# Editing a nanobody against a bacterial DUF2442 protein

A tryptophan on a helix of the target, a bacterial DUF2442 domain-containing protein, marks a hydrophobic patch beside a run of acidic residues. Our binder, a 121-residue nanobody, is modelled across both. The structures are computed, as is every verdict on whether an edit strengthens, weakens or preserves binding; nothing is measured.

Target sequence: MNTAVNNEPRISAVEITDEVISATLDDGRTISVPLIWSWRLTESSVEQRNNYEIIGNGIGIHWPDIDEDISAEGMLYGVPAQRSRKKISA

Starting binder: EVQLVESGGGVVQPGGSLRLSCAASGFSISSYYMYWYRQAAGIERELIARIKPSGRTKYVDSVKGRFTISRDNSENTMYLQMNSLRAEDTGLYYCAKSLEVFESDEPNLIWGQGTLVTVSS

Folding the sequences together gives this model.
Amino acid sequence: MNTAVNNEPRISAVEITDEVISATLDDGRTISVPLIWSWRLTESSVEQRNNYEIIGNGIGIHWPDIDEDISAEGMLYGVPAQRSRKKISA
Amino acid sequence: EVQLVESGGGVVQPGGSLRLSCAASGFSISSYYMYWYRQAAGIERELIARIKPSGRTKYVDSVKGRFTISRDNSENTMYLQMNSLRAEDTGLYYCAKSLEVFESDEPNLIWGQGTLVTVSS
């Protein structure tokens, strides 16, 4: 519709690997964040990682099985968290 | 220039209700983890409610069932509906925006100035 109504980048495609989450934006850019920034995604199965939905007409991604969210704006401008929790039981 | 402006605080009797607003500018509230915190005198700020980009919410036990967080994306505004207010709900209420990409146990936050809620008979 009118592109002047909304200047926010929108996600058109997603690829998830063992190391990164990559989003292709509707302006042609691809952005990636490391998978290990999310303990929920890091600890999930491949099936759970791939069970995502694009929300808000491309504003973000939601993983229902693990209750994790990310937005395109967050991927572009957000910062990595200092993880206060990481644990490997062995 | 990220800005958060809280409003809607006031004096209310126990059992009463208030609705707080957090008007945001410089970012889209639907794209970030957004929070309500409160601070009573002499106590650290405590998290009370969170809304995430999907719209899913979480509450601390002390307010669950009484407080409801919501947002209106067209107004870029977050709300906190507070019902069945008690004296222990008295405090300065802050909205906050997460800087992190994912939900964090200890998020780095941008804060509003706060709005005062006083529950007294």

Numbering runs sequentially along each chain, without an antibody scheme. The binder's CDR3 loop covers that tryptophan, target Trp37, while CDR2 faces target Asp67 and Asp69, and CDR1 meets target Glu73. Each design is made from, and compared with, the current lead, initially the starting binder.

## R56K

Problem: Arg56, in CDR2, forms a salt bridge with target Asp67. With R56K, would the binder be expected to hold on more firmly?

Solution: No, about as firmly as before, by prediction. Lysine keeps the positive charge and the bridge, which probably explains the tie. The current lead stays.

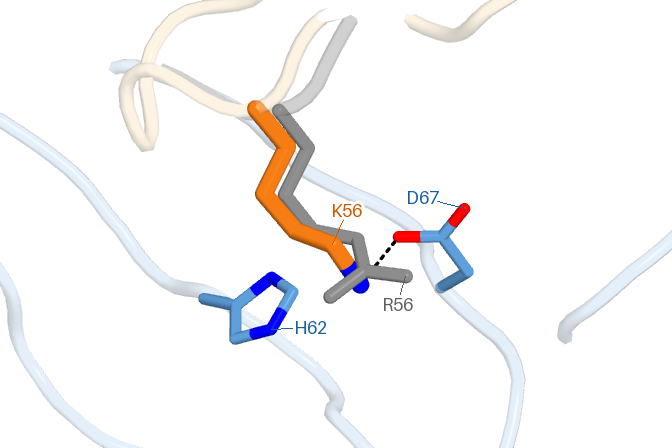
R56K, with the old side chain gray, the new one orange, and target His62 and Asp67 blue. These views use one predicted model apiece and draw its polar contacts as dashes; the text follows the consensus of the predictions, so the two can differ.

## Y32N

Problem: Tyr32, in CDR1, rests against target Glu73 and hydrogen-bonds to it. Rate the predicted effect of Y32N on binding.

Solution: Neutral, most likely, and Tyr32 stays. Asparagine still bonds to Glu73, suggesting that a small polar group can stand in for the ring.

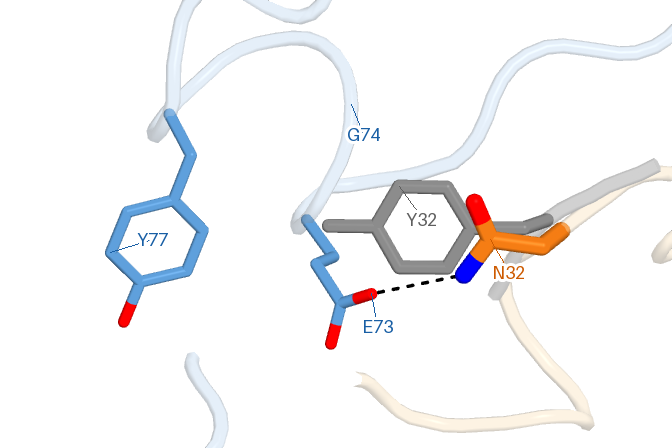
Y32N beside target Glu73, Gly74 and Tyr77.

## P53I

Problem: Pro53, in CDR2, touches target Asp69. Does P53I make the modelled binder stick better?

Solution: Yes, it improves predicted binding, and this design becomes the current lead. Ile53 lies against target Asp69, Ile70 and Ser71, and its backbone hydrogen-bonds to Asp69. Wider packing and a backbone NH, which proline lacks, plausibly outweigh the loss of binder Lys52's salt bridge to Asp69.

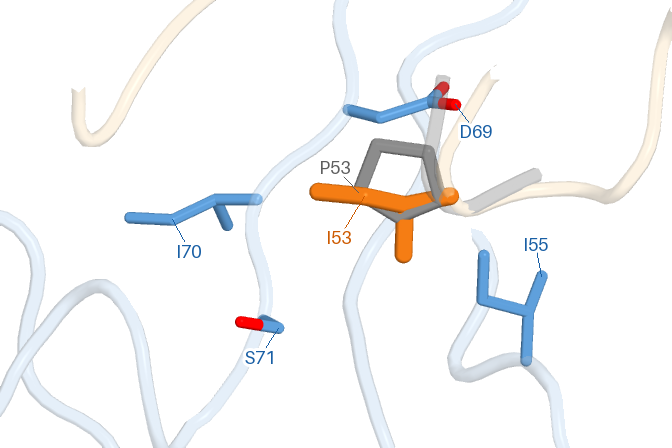
P53I among target Ile55, Asp69, Ile70 and Ser71.

## E103D

Problem: Glu103, in CDR3, forms a salt bridge with target Arg40, sits near the like-charged target Glu68, and makes backbone hydrogen bonds to both. Does E103D cost any predicted binding?

Solution: No, the computed binding gains, and the current lead takes Asp103. The shorter acid keeps the bridge and the bond to Glu68, still near that negative charge, but loses the backbone bond to Arg40. These contacts do not explain the gain.

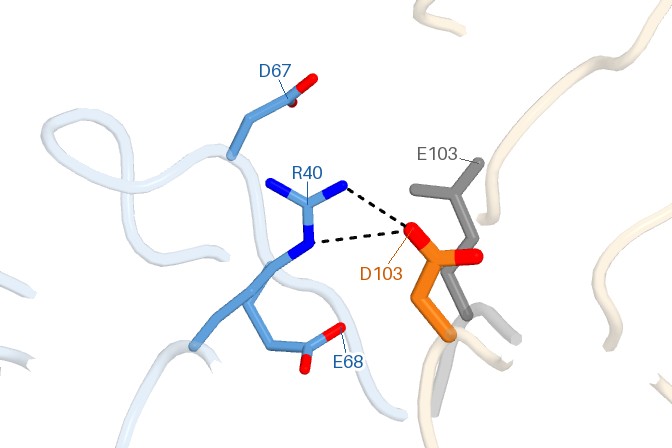
E103D with target Arg40, Asp67 and Glu68.

## Y32A

Problem: Binder Tyr32 offers target Glu73 both packing and a hydrogen bond. Say whether Y32A hurts or helps predicted binding.

Solution: It hurts, so Tyr32 stays. Alanine makes no lasting target contact, presumably because a methyl group can neither reach as far nor donate a hydrogen bond.

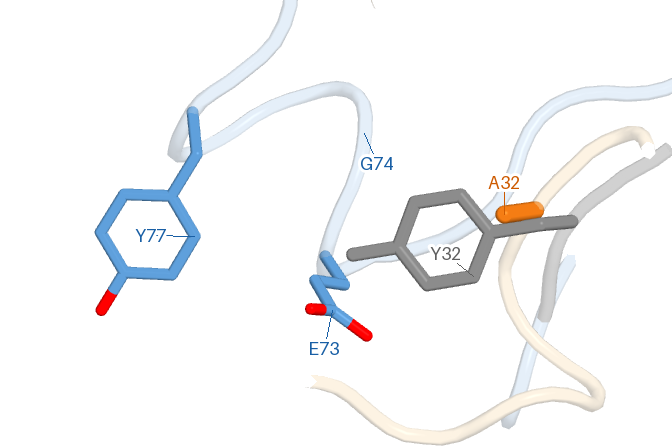
Y32A near target Glu73, Gly74 and Tyr77.

## S31A

Problem: Ser31, in CDR1, touches target Glu73, and its backbone hydrogen-bonds to target Ser71. Would S31A give a firmer predicted hold?

Solution: No, the modelled hold is much the same, and serine stays. Alanine preserves both contacts, while binder Ser28 gains a hydrogen bond to Glu73. The hydroxyl at 31 seems dispensable.

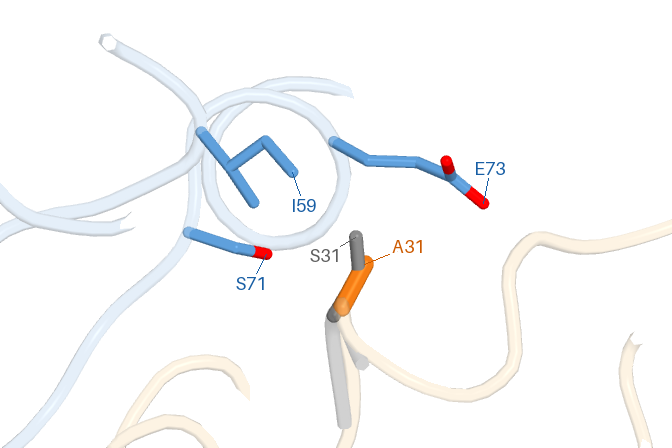
S31A with target Ile59, Ser71 and Glu73.

## S30F

Problem: Ser30, in CDR1, only grazes target Ile59. How would you rate S30F for predicted binding?

Solution: Most likely neutral, and the edit is not kept. Phenylalanine also just brushes Ile59, so its large ring probably buries little. New contacts from binder Ser31 to target Glu73 and binder Asp105 to target Ser84 bring no evident benefit.

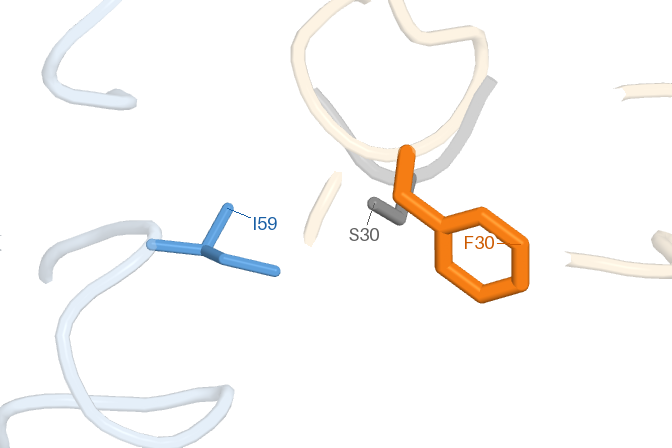
S30F beside target Ile59.

## V101I

Problem: Val101, in CDR3, nestles among target Trp37, Ile70, Gly74, Met75 and Gly78. In your view, does V101I improve predicted binding?

Solution: No, it stays roughly where it was, and valine remains. Isoleucine trades target Met75 for Val33 and makes a backbone hydrogen bond with target Val79. The hydrophobic patch apparently accepts either branched side chain.

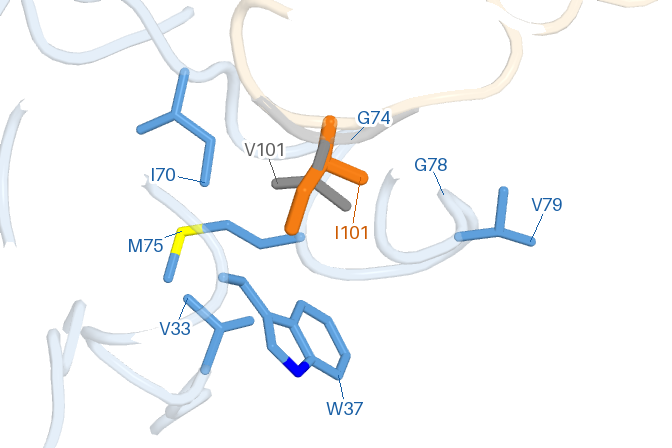
V101I among target Val33, Trp37, Ile70, Met75 and Val79.

## S54N

Problem: Ser54, in CDR2, touches target His62 and hydrogen-bonds to target Asp69 through both backbone and side chain. Does S54N cost us anything?

Solution: Yes, predicted binding drops, and serine stays. Asparagine touches Asp69 and keeps the backbone bond, but loses the side-chain bond and His62; binder Arg56 also stops resting on target Asp67. The longer amide probably cannot match the hydroxyl's geometry.

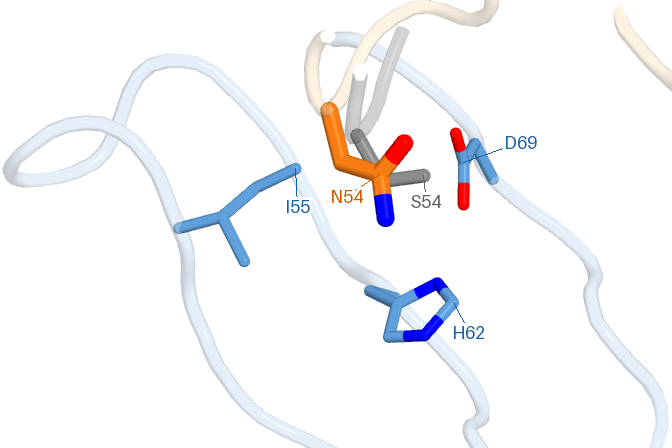
S54N with target Ile55, His62 and Asp69.

## I53Y

Problem: Binder Ile53 lies along target Asp69, Ile70 and Ser71, with a backbone bond to Asp69. Is I53Y expected to help or hurt?

Solution: It hurts predicted binding greatly, and isoleucine stays. The binder cannot be placed reliably, so there are no contacts to interpret. The ring may be too bulky for this spot, but that is a guess.

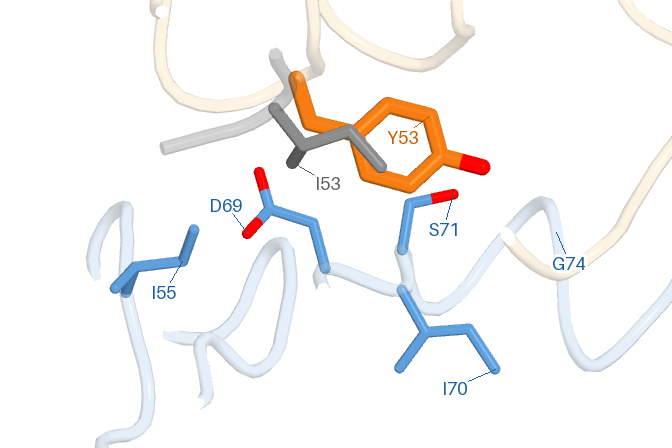
I53Y with target Ile55, Asp69, Ile70 and Ser71.

## S54L

Problem: Binder Ser54 sits against target His62 and gives its hydroxyl hydrogen to target Asp69. Would a binder carrying S54L hold on more firmly?

Solution: No, it is predicted to hold less firmly, and serine remains. Leucine touches target Ile55 and His62 and keeps the backbone bond to Asp69, while binder Ser28 and Tyr33 each lose a contact. As with asparagine, the missing side-chain bond to Asp69 is a likely cause.

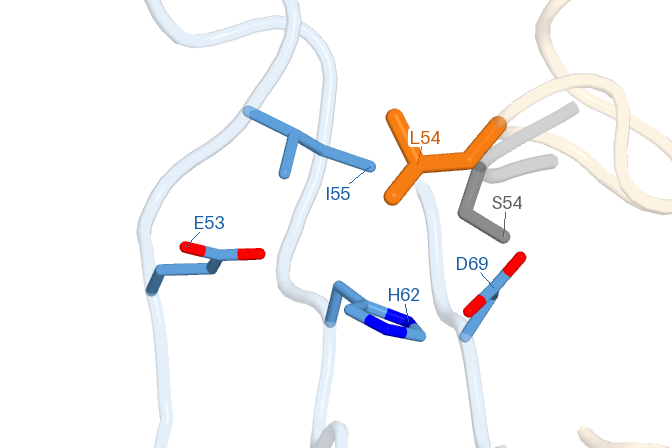
S54L near target Glu53, Ile55, His62 and Asp69.

## V101I and D103E

Problem: Binder Val101 covers the patch around target Trp37; binder Asp103 pairs with target Arg40 and bonds through its backbone to target Glu68. Rate V101I with D103E.

Solution: Neutral for predicted binding, most likely, so neither is kept. Ile101 reaches target Val33 but leaves Ile70 and Met75. Glu103 makes backbone bonds to Arg40 and Glu68, while the salt bridge passes to binder Asp105. That reshuffling may explain why glutamate carries no evident penalty here.

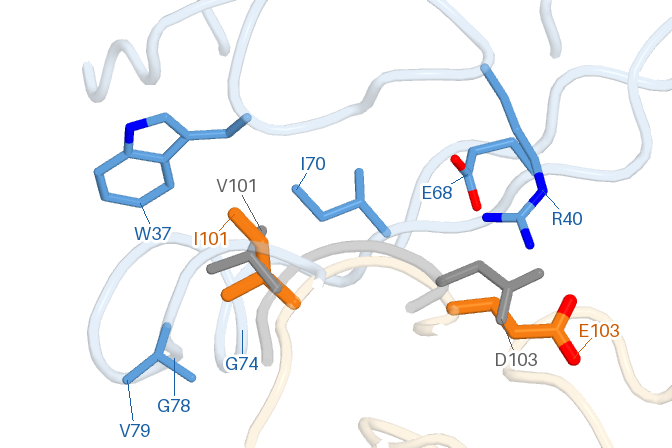
V101I and D103E with target Trp37, Arg40, Glu68 and Ile70.

## Y33N

Problem: Tyr33, in CDR1, hydrogen-bonds to target Glu68 and to the backbone of target Asp69, on which it also leans. Does Y33N make the binder stick better?

Solution: No, predicted binding is about level, and tyrosine stays. Asparagine scarcely reaches Asp69, and binder Ile53 loses its backbone bond. Binder Asp103 no longer crowds the like-charged Glu68, but the contacts do not clearly explain the tie.

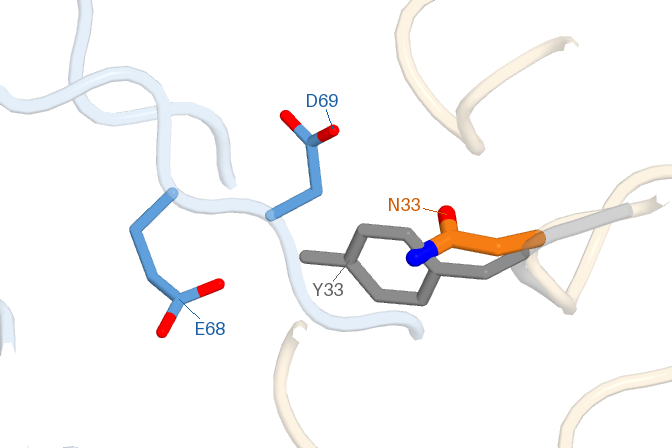
Y33N beside target Glu68 and Asp69.

## I53P

Problem: Binder Ile53 spans target Asp69 to Ser71 and bonds to Asp69 through its backbone. Does I53P cost any binding?

Solution: Yes, predicted binding falls, and isoleucine remains. Proline touches only Asp69 and cannot donate the backbone bond. This reversal supports the earlier reading of position 53.

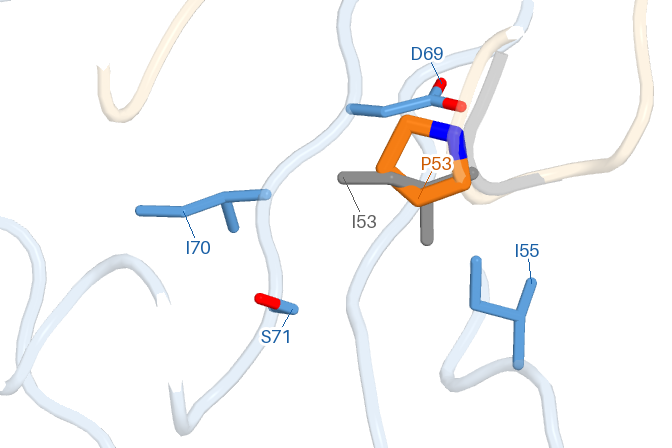
I53P among target Ile55, Asp69, Ile70 and Ser71.

## Y32I

Problem: Binder Tyr32 leans on target Glu73 and hydrogen-bonds to it. Say whether Y32I helps or hurts.

Solution: It hurts predicted binding badly and is dropped. Isoleucine finds no stable target contact, and binder Ser28 loses its backbone bond to Glu73. New interactions from binder Ser31 and Lys58 evidently do not compensate. Alanine and isoleucine both lack the hydrogen-bonding group that tyrosine and asparagine share, which points to that bond as important.

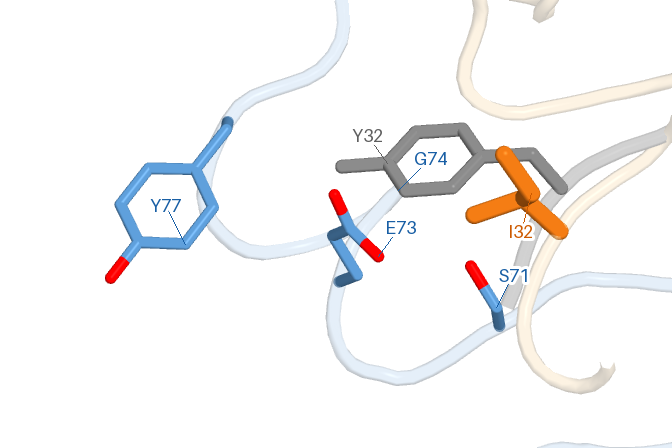
Y32I near target Ser71, Glu73, Gly74 and Tyr77.

## S28R and S104R

Problem: Ser28, in CDR1, bonds through its backbone to target Glu73; Ser104, in CDR3, has no consistent partner. Would S28R with S104R give a firmer hold?

Solution: No, the predicted hold is about as firm, and both serines stay. Arg28 keeps the backbone bond and forms salt bridges with target Glu8 and Glu73, while Arg104 remains unengaged. Binder Leu99 loses its backbone bond with target Val79, which may offset the bridges.

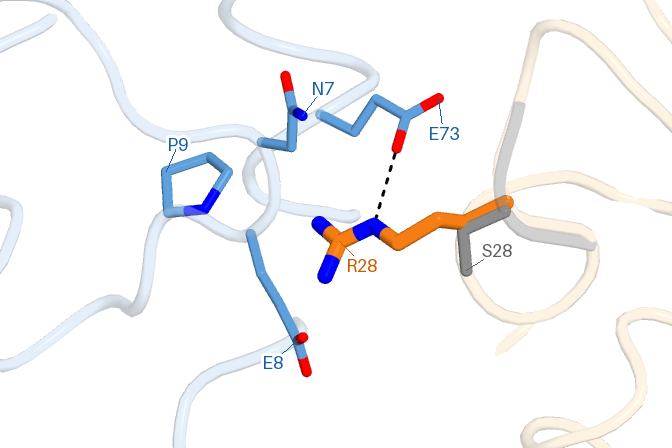
S28R with target Asn7, Glu8, Pro9 and Glu73.

## D103N

Problem: Binder Asp103 forms a salt bridge with target Arg40 and a backbone bond to the like-charged target Glu68. Rate D103N.

Solution: Most likely neutral for predicted binding, so aspartate stays. Asparagine rests on Arg40 and hydrogen-bonds to target Arg40, Asp67 and Glu68, while binder Asp105 takes over the bridge. Polar contacts and a neighbouring acid seem able to replace the charge.

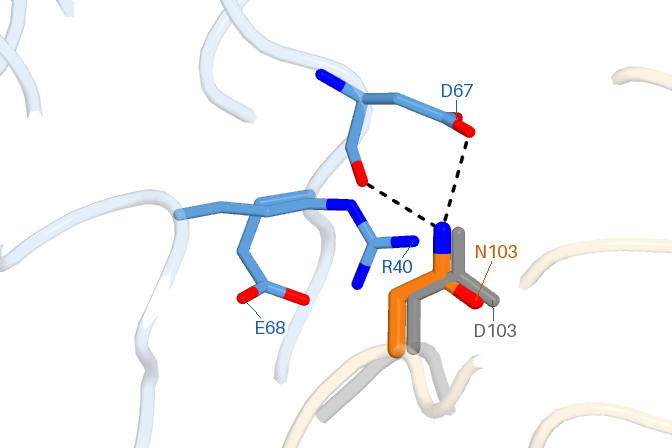
D103N with target Arg40, Asp67 and Glu68.

## I53N and V101A

Problem: Binder Ile53 covers target Asp69 to Ser71, and binder Val101 meets target Trp37, Ile70, Gly74, Met75 and Gly78. Do I53N and V101A make the binder stick better?

Solution: No, they make predicted binding far worse, and neither is kept. Asn53 contacts only Asp69, and Ala101 packs against just Trp37 and Ile70. Both make backbone bonds, so lost packing is the likely cause, though the blame cannot be divided between the edits.

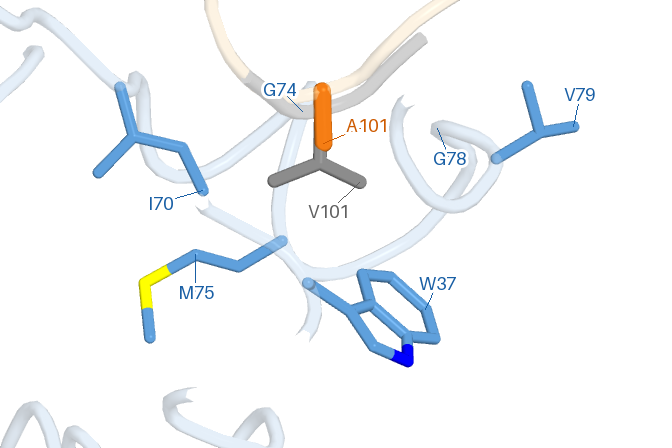
V101A among target Trp37, Ile70, Gly74, Met75 and Gly78.

## Y32W and E100D

Problem: Binder Tyr32 touches and hydrogen-bonds to target Glu73; Glu100, in CDR3, rests on target Ala81. Do Y32W and E100D cost us anything?

Solution: No, predicted binding gains, and the current lead takes both. Trp32 keeps the Glu73 contacts and spreads over target Gly74, Tyr77 and Gly78, while Asp100 still touches Ala81. An indole offers both an NH donor and a broad face, a plausible advantage, but neither edit is tested alone.

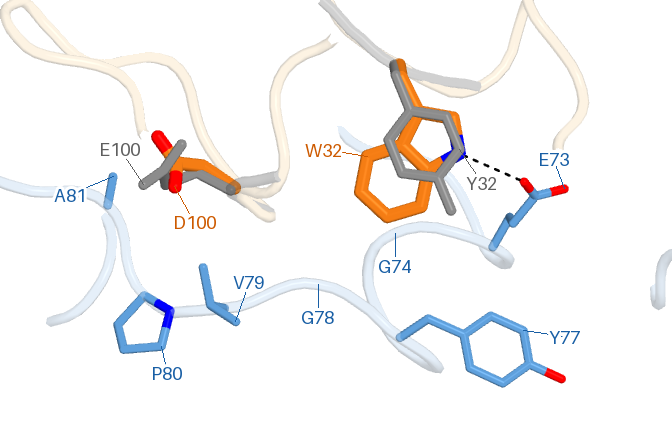
Y32W and E100D with target Glu73, Gly74, Tyr77, Gly78 and Ala81.

## What this target wants from a binder

The best design carries Y32W, P53I, E100D and E103D. It is predicted to bind far better than the starting binder, with a confidently modelled interface.

Final binder: EVQLVESGGGVVQPGGSLRLSCAASGFSISSWYMYWYRQAAGIERELIARIKISGRTKYVDSVKGRFTISRDNSENTMYLQMNSLRAEDTGLYYCAKSLDVFDSDEPNLIWGQGTLVTVSS

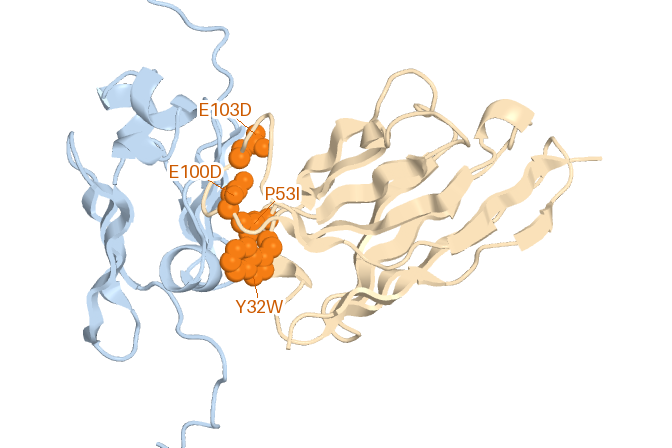
The final complex, with the target pale blue, the binder pale orange, and side chains that differ from the start as orange spheres.

In CDR1, the predictions favor a side chain at 32 that hydrogen-bonds to target Glu73; the best design uses tryptophan, which also covers the adjoining helix. In CDR2, they favor isoleucine at 53 against target Asp69 to Ser71, and serine at 54 bonding to Asp69. Either arginine or lysine at 56 suits target Asp67.

In CDR3, valine or isoleucine at 101 fits the patch around target Trp37. Binder Phe102 packs extensively there too, although no edit tests it. At 103, aspartate or asparagine suits target Arg40, while the evidence against glutamate is mixed.

The predictions argue against alanine or isoleucine at binder position 32, proline or tyrosine at 53, asparagine or leucine at 54, and giving up packing at 53 and 101 together. Extra bulk at 30, or arginines at 28 and 104, brings no predicted gain.